Target, the ribosomal processing cysteine protease Prp from Eubacteriales: MIQAIFFKNNENIIGFEIKNHGRDIVCSAVSILSLNTVNSLEAFTDAKYSVDYDTNGGFLKCIINKNSLCEKAILLLSSLELGLKGIEIEYPKDISLKYKEV

Starting nanobody: EVQLVESGGGLVQPGGSLRLSCAASDYTFFNQVIGWYRQAPGKGREFVAAILFRSLKRYADSVKGRFTISRDNSKNTVYLQMNSLRAEDTAVYYCAARSIFGPNDDYWGQGTQVTVSS

Predicted structure:
Amino acid sequence: MIQAIFFKNNENIIGFEIKNHGRDIVCSAVSILSLNTVNSLEAFTDAKYSVDYDTNGGFLKCIINKNSLCEKAILLLSSLELGLKGIEIEYPKDISLKYKEV
Amino acid sequence: EVQLVESGGGLVQPGGSLRLSCAASDYTFFNQVIGWYRQAPGKGREFVAAILFRSLKRYADSVKGRFTISRDNSKNTVYLQMNSLRAEDTAVYYCAARSIFGPNDDYWGQGTQVTVSS
């Protein structure tokens, strides 16, 4: 089961951590959404962020530096949450979303 | 079907340099972890370097400061620049494309031989 944690500060999502594996179709959907979100942060925003990943797979973490938080970065992370929530609704045994205040 | 083709191997003296290339025949490298692995005779494959996106790079401790991984998205190609080569770098070098959350989606090239010898 894929575990997705969204990190929140006040009402804003400022990061995420996704780990483990699931069914191939769910893994593929999560991979493209999360990787595209990180790529979009780099391509479309000036936000400063850290990314960590496991070269053997099954782990991706992205955190925005609070001092560089911007409307575009918040929007991109909220879009990821929307997408992963949709996947959770369709595949509730394959992915679980959690939220952590930071 | 994704096919990965390594090139750029060869024979080089200690202290020399080589540049390996990994080209994909299908799919973009955009959304996969692209890695270099190596295998010396009688040993298991070991991690060398990986890249995610344009600039998220990882290196094995044994190659840090000597090897540089990079990518050219316009050519769908990942490179491994190997400098200050040593005899212990002698191996077959494999390129792999790996899904970050897929359990069995690894694609491997055929390998290219690197031999560091005087």
């Amino acid at each position: 089961m894929i575990q997705a944690i969204f990190f929140k500060n006040n009402e804003n999502i400022i990061g995420f951590e996704i780990k483990n594996h699931g069914r191939d179709i769910v893994c593929s959907a999560v991979s493209i959404l999360s990787l595209n979100t990180v790529n979009s942060l780099e391509a479309f925003t000036d936000a400063k962020y850290s990314v960590d990943y496991d070269t053997n797979g099954g782990f991706l973490k992205c955190i925005i530096n609070k001092n560089s938080l911007c409307e575009k970065a918040i929007l991109l992370l909220s879009s990821l949450e929307l997408g992963l929530k949709g996947i959770e609704i369709e595949y509730p045994k394959d992915i679980s979303l959690k939220y952590k205040e930071v | 079907e994704v096919q990965l083709v390594e090139s750029g191997g060869g024979l080089v003296q200690p202290g020399g340099s080589l540049r390996l290339s990994c080209a994909a025949s299908d799919y973009t490298f955009f959304n996969q972890v692209i890695g270099w692995y190596r295998q010396a005779p009688g040993k298991g494959r070991e991690f060398v370097a990986a890249i995610l996106f344009r600039s998220l790079k990882r290196y094995a401790d044994s190659v840090k400061g000597r090897f540089t991984i990079s990518r050219d998205n316009s050519k769908n190609t990942v490179y491994l620049q190997m400098n200050s080569l040593r005899a212990e770098d002698t191996a077959v070098y494999y390129c792999a494309a790996r899904s970050i959350f897929g359990p069995n989606d690894d694609y491997w090239g055929q390998g290219t031989q690197v031999t560091v010898s005087s």

The site combined a helical face of the target (Cys27 to Asn39), strand residues including Ile18, Val51, Asp52, Tyr53 and Leu60, and the loops around His21 and Thr55. The nanobody laid CDR2 across target Leu35 and Tyr53 and set CDR3 between the helical face and the strands. Numbering is sequential along each chain and follows no antibody scheme. All structures and binding effects described here were inferred by computation, and none was observed experimentally.

Each mutant was compared with the reference, the best design up to that point, and every edit was made in the nanobody. The first, p.Ser99Thr, altered a CDR3 serine that only grazed target Ser31. Predicted binding was unchanged, and the starting design remained the reference. Threonine made no consistent contact, and binder Phe101 lost a backbone hydrogen bond to target His21. The extra methyl group apparently found nothing useful to do.

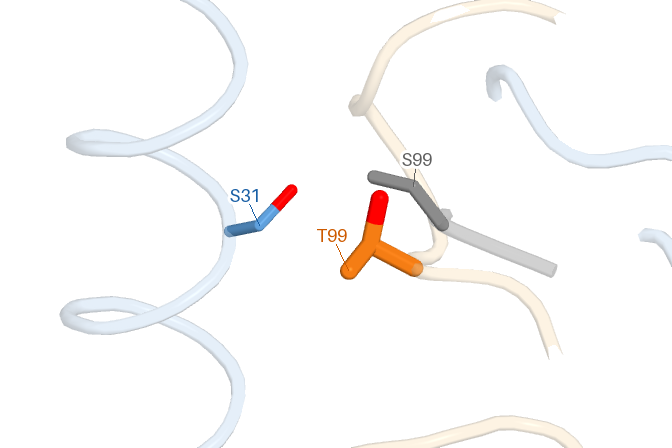
The p.Ser99Thr edit beside target Ser31, with the old side chain in gray, the new one in orange and the target in blue. Throughout, dashed lines are the polar contacts of just the one model drawn; a bond that most other predictions lack is treated as absent in the text.

The edit p.Arg58Gly removed a CDR2 side chain that formed a salt bridge with target Asp52 and lay against target Tyr53 and Thr55. Predicted affinity was lower. The mutant could not be placed reliably on the target, so its contacts were uncertain, but glycine offers neither the charge nor the packing surface that arginine probably contributed.

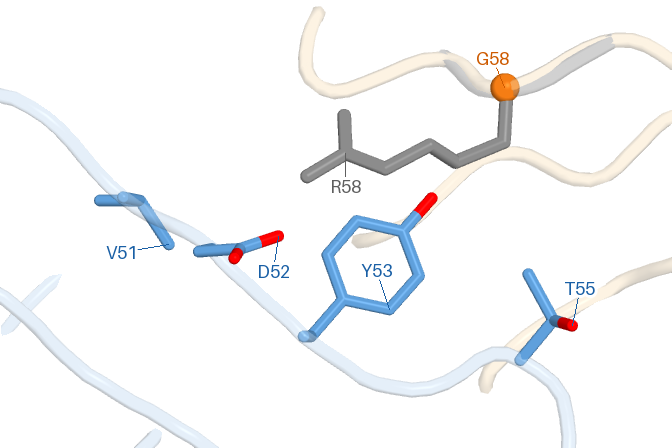
The p.Arg58Gly mutant, overlaid on the reference pose, with target Val51, Asp52, Tyr53 and Thr55.

In CDR3, p.Pro103Val replaced a proline that brushed target His21, Gly22, Asp24 and Cys27. This mutant ranked about level with the reference and was not kept. Valine stayed in light contact with the same residues apart from Cys27, while binder Arg58 gained a hydrogen bond to the backbone of target Tyr53. One small nonpolar residue seemed to serve as well as the other.

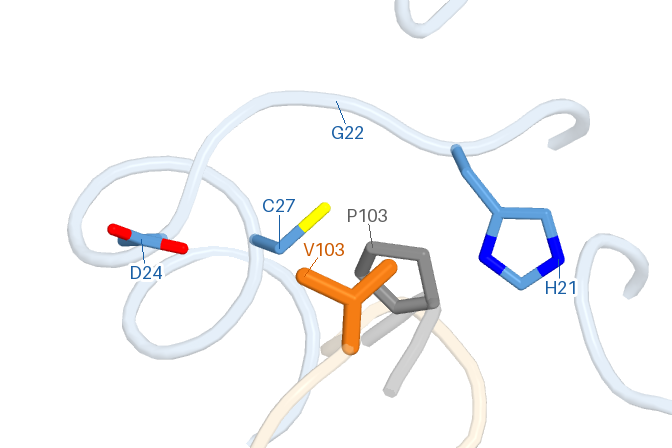
The p.Pro103Val edit near target His21, Gly22, Asp24 and Cys27.

Next, p.Leu52Asn put an amide in place of the CDR2 leucine resting on target Leu35 and Tyr53. Predicted binding was greatly reduced, and no dependable binding arrangement emerged. Asparagine is close to leucine in size, so polarity was the likelier problem: an amide is costly to bury against aliphatic and aromatic surfaces without hydrogen-bond partners.

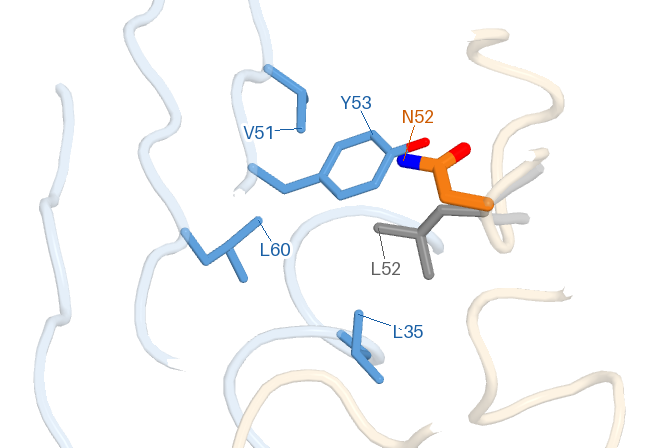
The p.Leu52Asn edit with target Leu35, Val51, Tyr53 and Leu60.

With p.Phe101Trp, a larger ring replaced the CDR3 phenylalanine nestled among target Ile18, Lys19, Cys27, Val30, Ser31, Gly58, Phe59 and Leu60. Its backbone also hydrogen-bonded to target His21 and Ser31. The mutant ranked worse. Its position on the target was too uncertain to interpret, though a pocket that closely surrounded a phenyl ring may have lacked room for an indole.

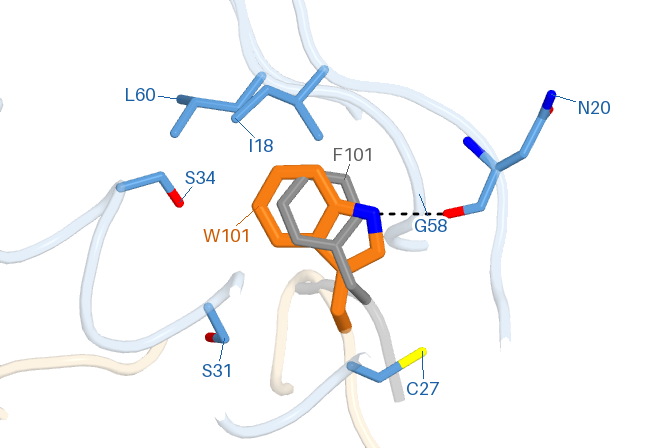
The p.Phe101Trp edit among target Ile18, Asn20, Cys27, Ser31, Ser34, Gly58 and Leu60.

The edit p.Pro103Ser returned to the proline at the edge of the target's His21 loop. Predicted binding was improved, and this mutant became the reference. Serine itself only skimmed target His21 and Gly22, but contacts shifted elsewhere. Binder Val33 reached target Thr55, and binder Leu52 and Leu56 added a backbone hydrogen bond and packing, respectively, with target Tyr53. Binder Ile100 let go of target Leu35 and Leu60, and binder Phe101 of target Lys19. Since valine had brought no gain, removing the proline ring was not enough; a small polar residue perhaps let the loop settle differently.

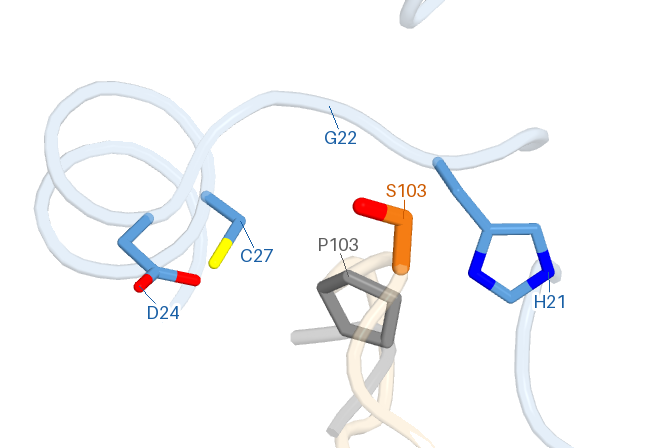
The p.Pro103Ser edit near target His21, Gly22, Asp24 and Cys27.

A double mutant combined p.Arg58Trp, at the arginine paired with target Asp52, and p.Ser103Asn, at the serine bordering target His21 and Gly22. It ranked worse than the reference. Tryptophan leaned on target Val51 and Tyr53 but could make no salt bridge, and asparagine just reached target His21. Binder Val33 and Ala50 lost target Thr55, while binder Asn31 picked up target Asn36 and Asn39. The missing charge was a plausible cause, although the two edits could not be separated.

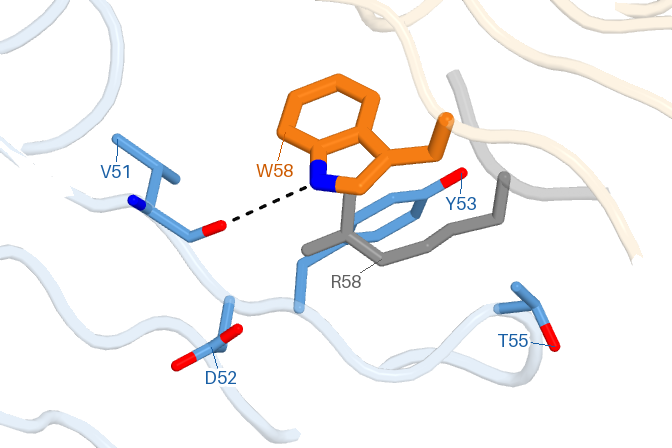
The p.Arg58Trp edit with target Val51, Asp52, Tyr53 and Thr55.

Another pair, p.Asn31Asp in CDR1 and p.Arg54His in CDR2, changed residues in marginal contact with the helical face: the asparagine with target Ser28, Ser31 and Leu35, and the arginine with target Asn39. Predicted affinity was essentially unchanged, and neither edit was retained. Aspartate settled against target Ser31, while histidine remained at the fringe of target Asn39. These positions appeared to tolerate a shift in charge, unless opposing effects cancelled.

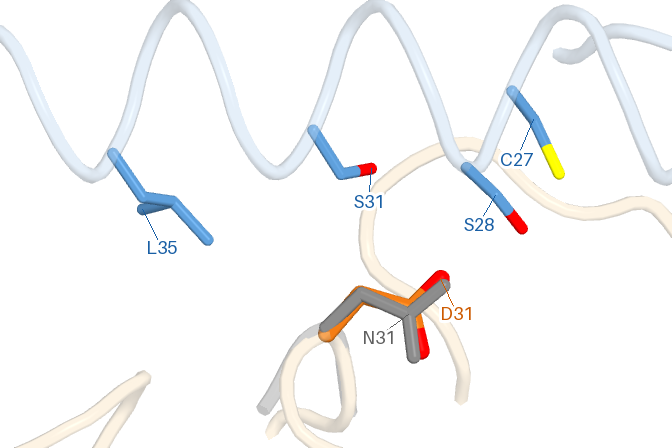
The p.Asn31Asp edit beside target Cys27, Ser28, Ser31 and Leu35.

The edit p.Val33Leu lengthened a CDR1 side chain that touched target Tyr53 and Thr55. Predicted binding was reduced. Leucine touched the same residues, so the contacts did not explain the loss. The shorter, β-branched valine may simply have fitted the space better.

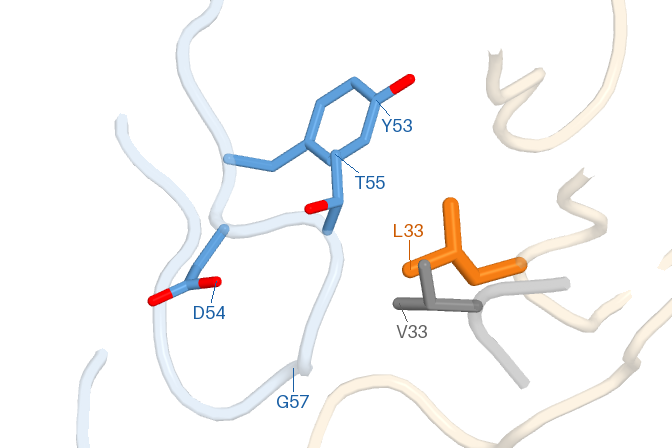
The p.Val33Leu edit with target Tyr53, Asp54, Thr55 and Gly57.

In p.Phe101Met, a flexible chain replaced the ring that now sat among target Ile18, Cys27, Val30, Ser31, Gly58, Phe59 and Leu60, with a main-chain hydrogen bond to target Gly22. The result was a lower predicted affinity. Methionine stayed in the pocket, reached target Lys19 and made backbone hydrogen bonds to target His21 and Ser31, but missed target Val30, Phe59 and Leu60. Binder Ile100 regained target Leu35 and Leu60, while binder Val33, Leu56 and Gly102 each lost an interaction. Taken with the tryptophan result, this suggested that the pocket selected for the size and shape of phenylalanine.

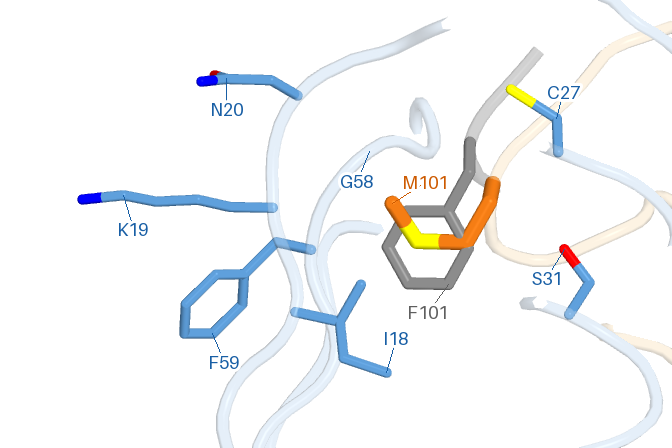
The p.Phe101Met edit among target Ile18, Lys19, Asn20, Cys27, Ser31, Gly58 and Phe59.

One residue earlier in CDR3, p.Ile100Leu changed an isoleucine whose only firm contact in the reference was a main-chain hydrogen bond with target Gly58. The mutant ranked better and took over as the reference, carrying Ser103 with it. Leucine kept that bond and added packing against target Leu35. Binder Ser103 gained a main-chain hydrogen bond with target Gly22, although binder Phe101 slipped away from target Leu60. Moving the branch one carbon outward probably helped the side chain meet the hydrophobic surface of the helix.

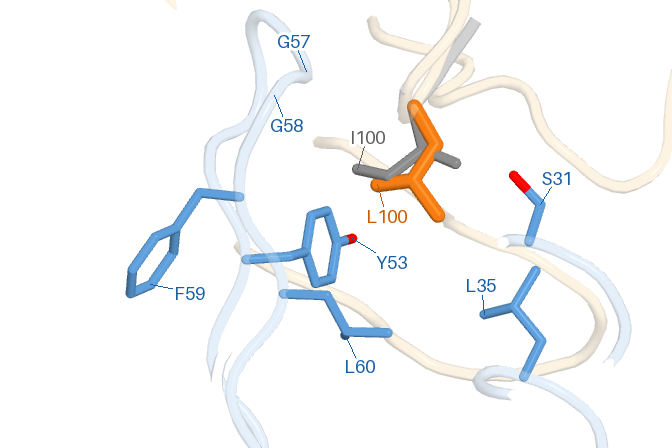
The p.Ile100Leu edit with target Ser31, Leu35, Tyr53, Gly57, Gly58, Phe59 and Leu60.

The edits p.Ile34Val and p.Arg58Lys were made together. The CDR1 isoleucine had no lasting contact with the target, whereas the arginine paired with target Asp52, hydrogen-bonded to the backbone of target Val51 and lay along target Tyr53 and Thr55. Predicted affinity was higher, so both edits entered the reference. Lysine preserved the salt bridge and the Tyr53 packing, and hydrogen-bonded to the backbone of target Tyr53 instead of Val51. Valine also stayed clear of the target, and binder Ser103 lost its hydrogen bonds to target Gly22. Lysine may have suited the strand edge better, or valine may have acted indirectly; neither was tested alone.

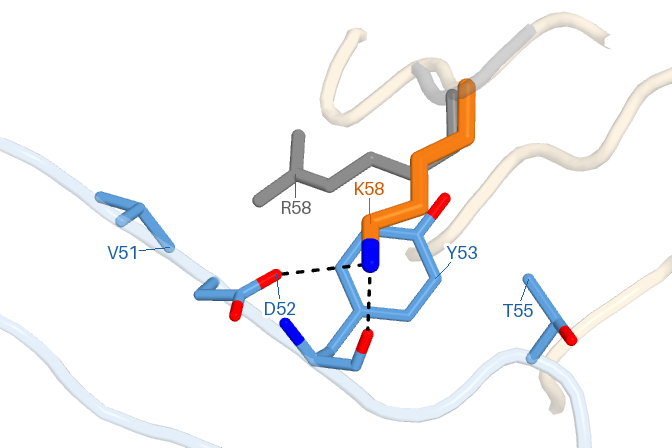
The p.Arg58Lys edit with target Val51, Asp52, Tyr53 and Thr55.

Within CDR2, p.Phe53Ile replaced a ring lying on target Leu35 and Asn39, and p.Lys58Ile replaced the lysine that engaged target Asp52 and Tyr53. This mutant ranked far worse. Binder Ile53 retained only target Leu35, and binder Ile58 kept its packing against target Tyr53 but lost the salt bridge and hydrogen bond. Despite some new contacts elsewhere, binder Val33 and Ala50 parted from target Thr55, and binder Leu52 from target Tyr53. Either edit could have been responsible, but every mutant lacking a positive charge at binder position 58 had ranked worse.

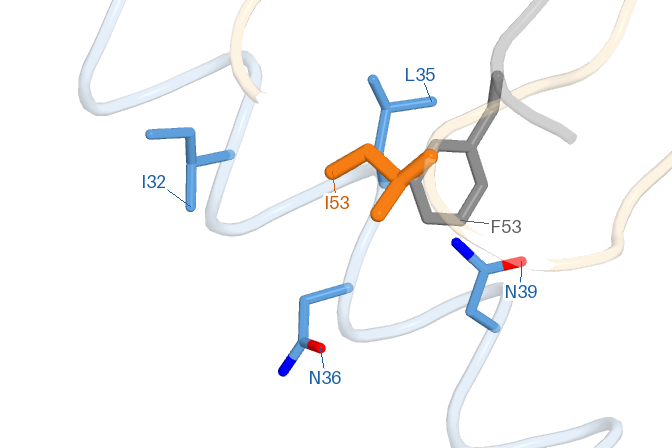
The p.Phe53Ile edit beside target Ile32, Leu35, Asn36 and Asn39.

The edit p.Leu56Asn altered a CDR2 leucine that covered target Val51 and Tyr53 and hydrogen-bonded to the latter through its backbone. Predicted binding was sharply reduced. Asparagine kept the hydrogen bond and the Val51 contact but no longer lay against the tyrosine. New hydrogen bonds formed to target Ser31 and Asn39, while binder Phe30, Val33 and Arg98 lost interactions with target Ile32, Thr55 and Asn56, respectively. As at binder position 52, an amide seemed a poor substitute for leucine on this nonpolar patch.

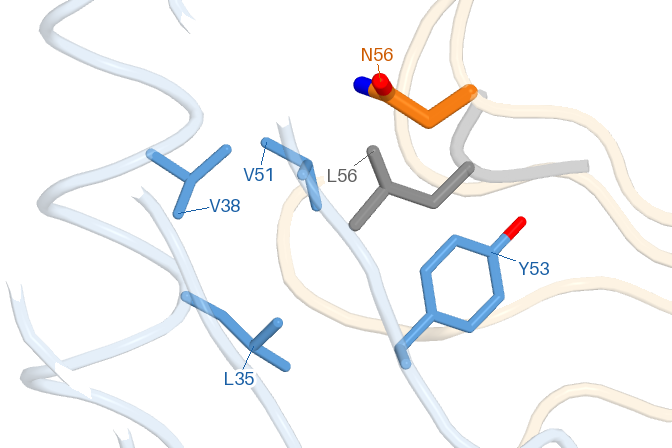
The p.Leu56Asn edit with target Leu35, Val38, Val51 and Tyr53.

In CDR1, p.Phe30Ser removed an aromatic ring that rested against target Ile32. Predicted affinity was lower than that of the reference. Serine made only a glancing contact with target Leu35, and was presumably too short and polar to cover the isoleucine.

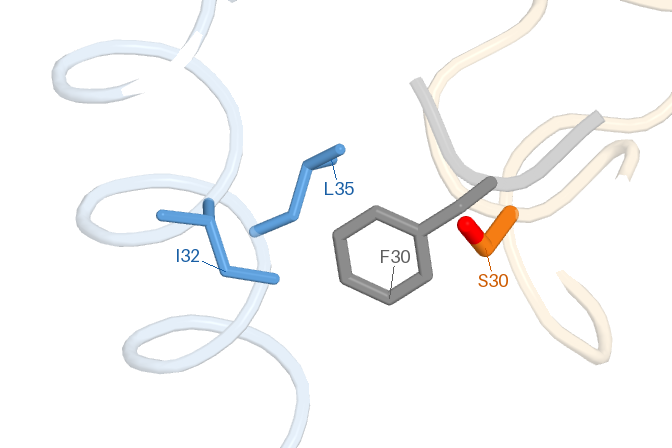
The p.Phe30Ser edit near target Ile32 and Leu35.

At the base of CDR3, p.Arg98Gln replaced an arginine that both lay against target Asn56 and hydrogen-bonded to it. The mutant ranked worse. Glutamine held the packing but not the hydrogen bond, suggesting that arginine's reach and guanidinium donors were useful at this polar loop.

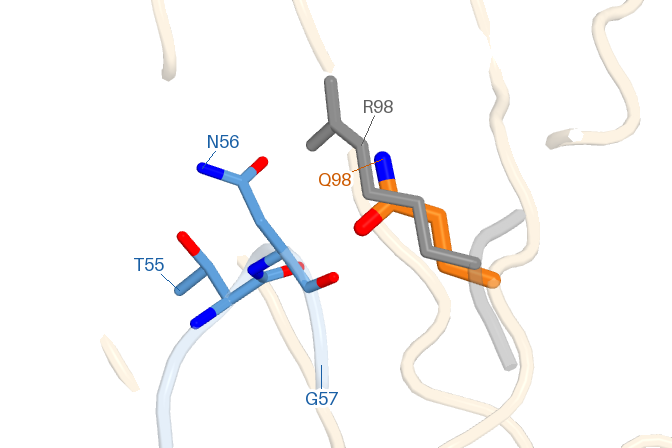
The p.Arg98Gln edit with target Thr55, Asn56 and Gly57.

The edit p.Val33Leu, at the valine touching target Tyr53 and Thr55, was then combined with p.Ser99Leu, at a serine loosely neighboring target His21, Gly57 and Gly58. Predicted binding was reduced. Binder Leu33 kept the valine's partners, binder Leu99 met target Ser28, and binder Arg54 formed a salt bridge with target Glu42. However, binder Phe30 lost target Ile32, and the hydrogen bond from binder Arg98 moved to the backbone of target Asn56. Leu33 had been unfavorable alone in an earlier reference and may have been so again, leaving the effect of Leu99 unresolved.

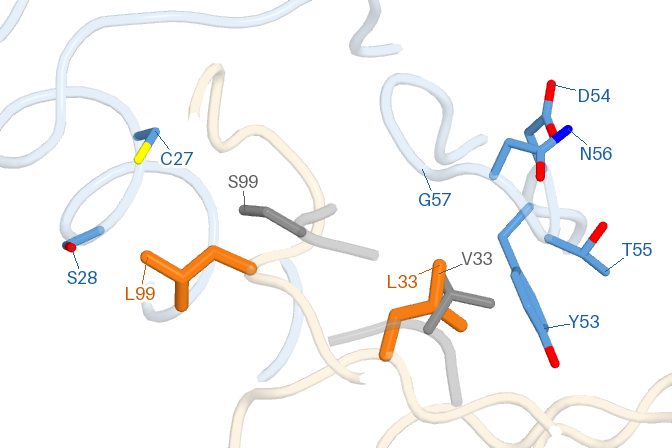
The p.Val33Leu and p.Ser99Leu edits with target Cys27, Ser28, Tyr53, Asp54, Thr55, Asn56 and Gly57.

The best design overall carried p.Ile34Val, p.Arg58Lys, p.Ile100Leu and p.Pro103Ser. It ranked far better than the starting nanobody, and its interface was predicted with moderate confidence.

Final nanobody: EVQLVESGGGLVQPGGSLRLSCAASDYTFFNQVVGWYRQAPGKGREFVAAILFRSLKKYADSVKGRFTISRDNSKNTVYLQMNSLRAEDTAVYYCAARSLFGSNDDYWGQGTQVTVSS

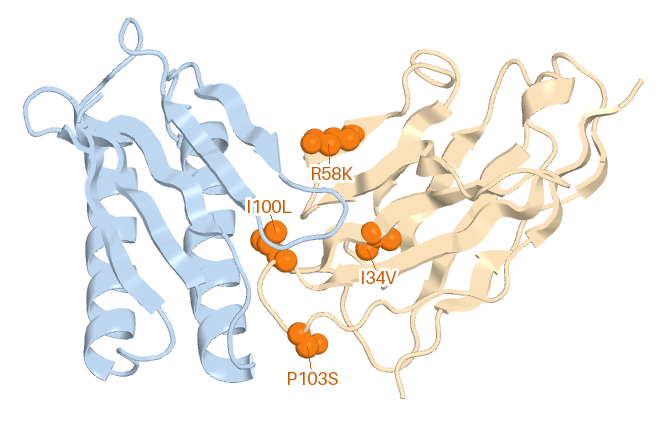
The final complex, with the target in pale blue, the nanobody in pale orange and side chains that differ from the start as orange spheres.

For this target, the predictions favored a hydrophobic core bordered by specific polar contacts. Binder Phe101 filled the pocket formed by target Ile18, Cys27, Val30 and Phe59, and binder Leu100 met target Leu35, with both anchored by main-chain hydrogen bonds. Leucines at binder positions 52 and 56 covered the patch of target Leu35, Val51 and Tyr53. Around this core, the favored binder residues were a phenylalanine at 30 over target Ile32, a compact valine at 33, a positive side chain at 58 for target Asp52, an arginine at 98 for target Asn56 and a serine at 103. Support for binder Phe53 and Val34, and for lysine over arginine at 58, came only from paired edits.

The predictions disfavored amides in place of the CDR2 leucines, a bulkier or more flexible residue at 101, a longer one at 33, and loss of the ring at 30 or of the basic side chains at 58 and 98. The gains in predicted affinity came from modest edits that left the core and the salt bridge in place.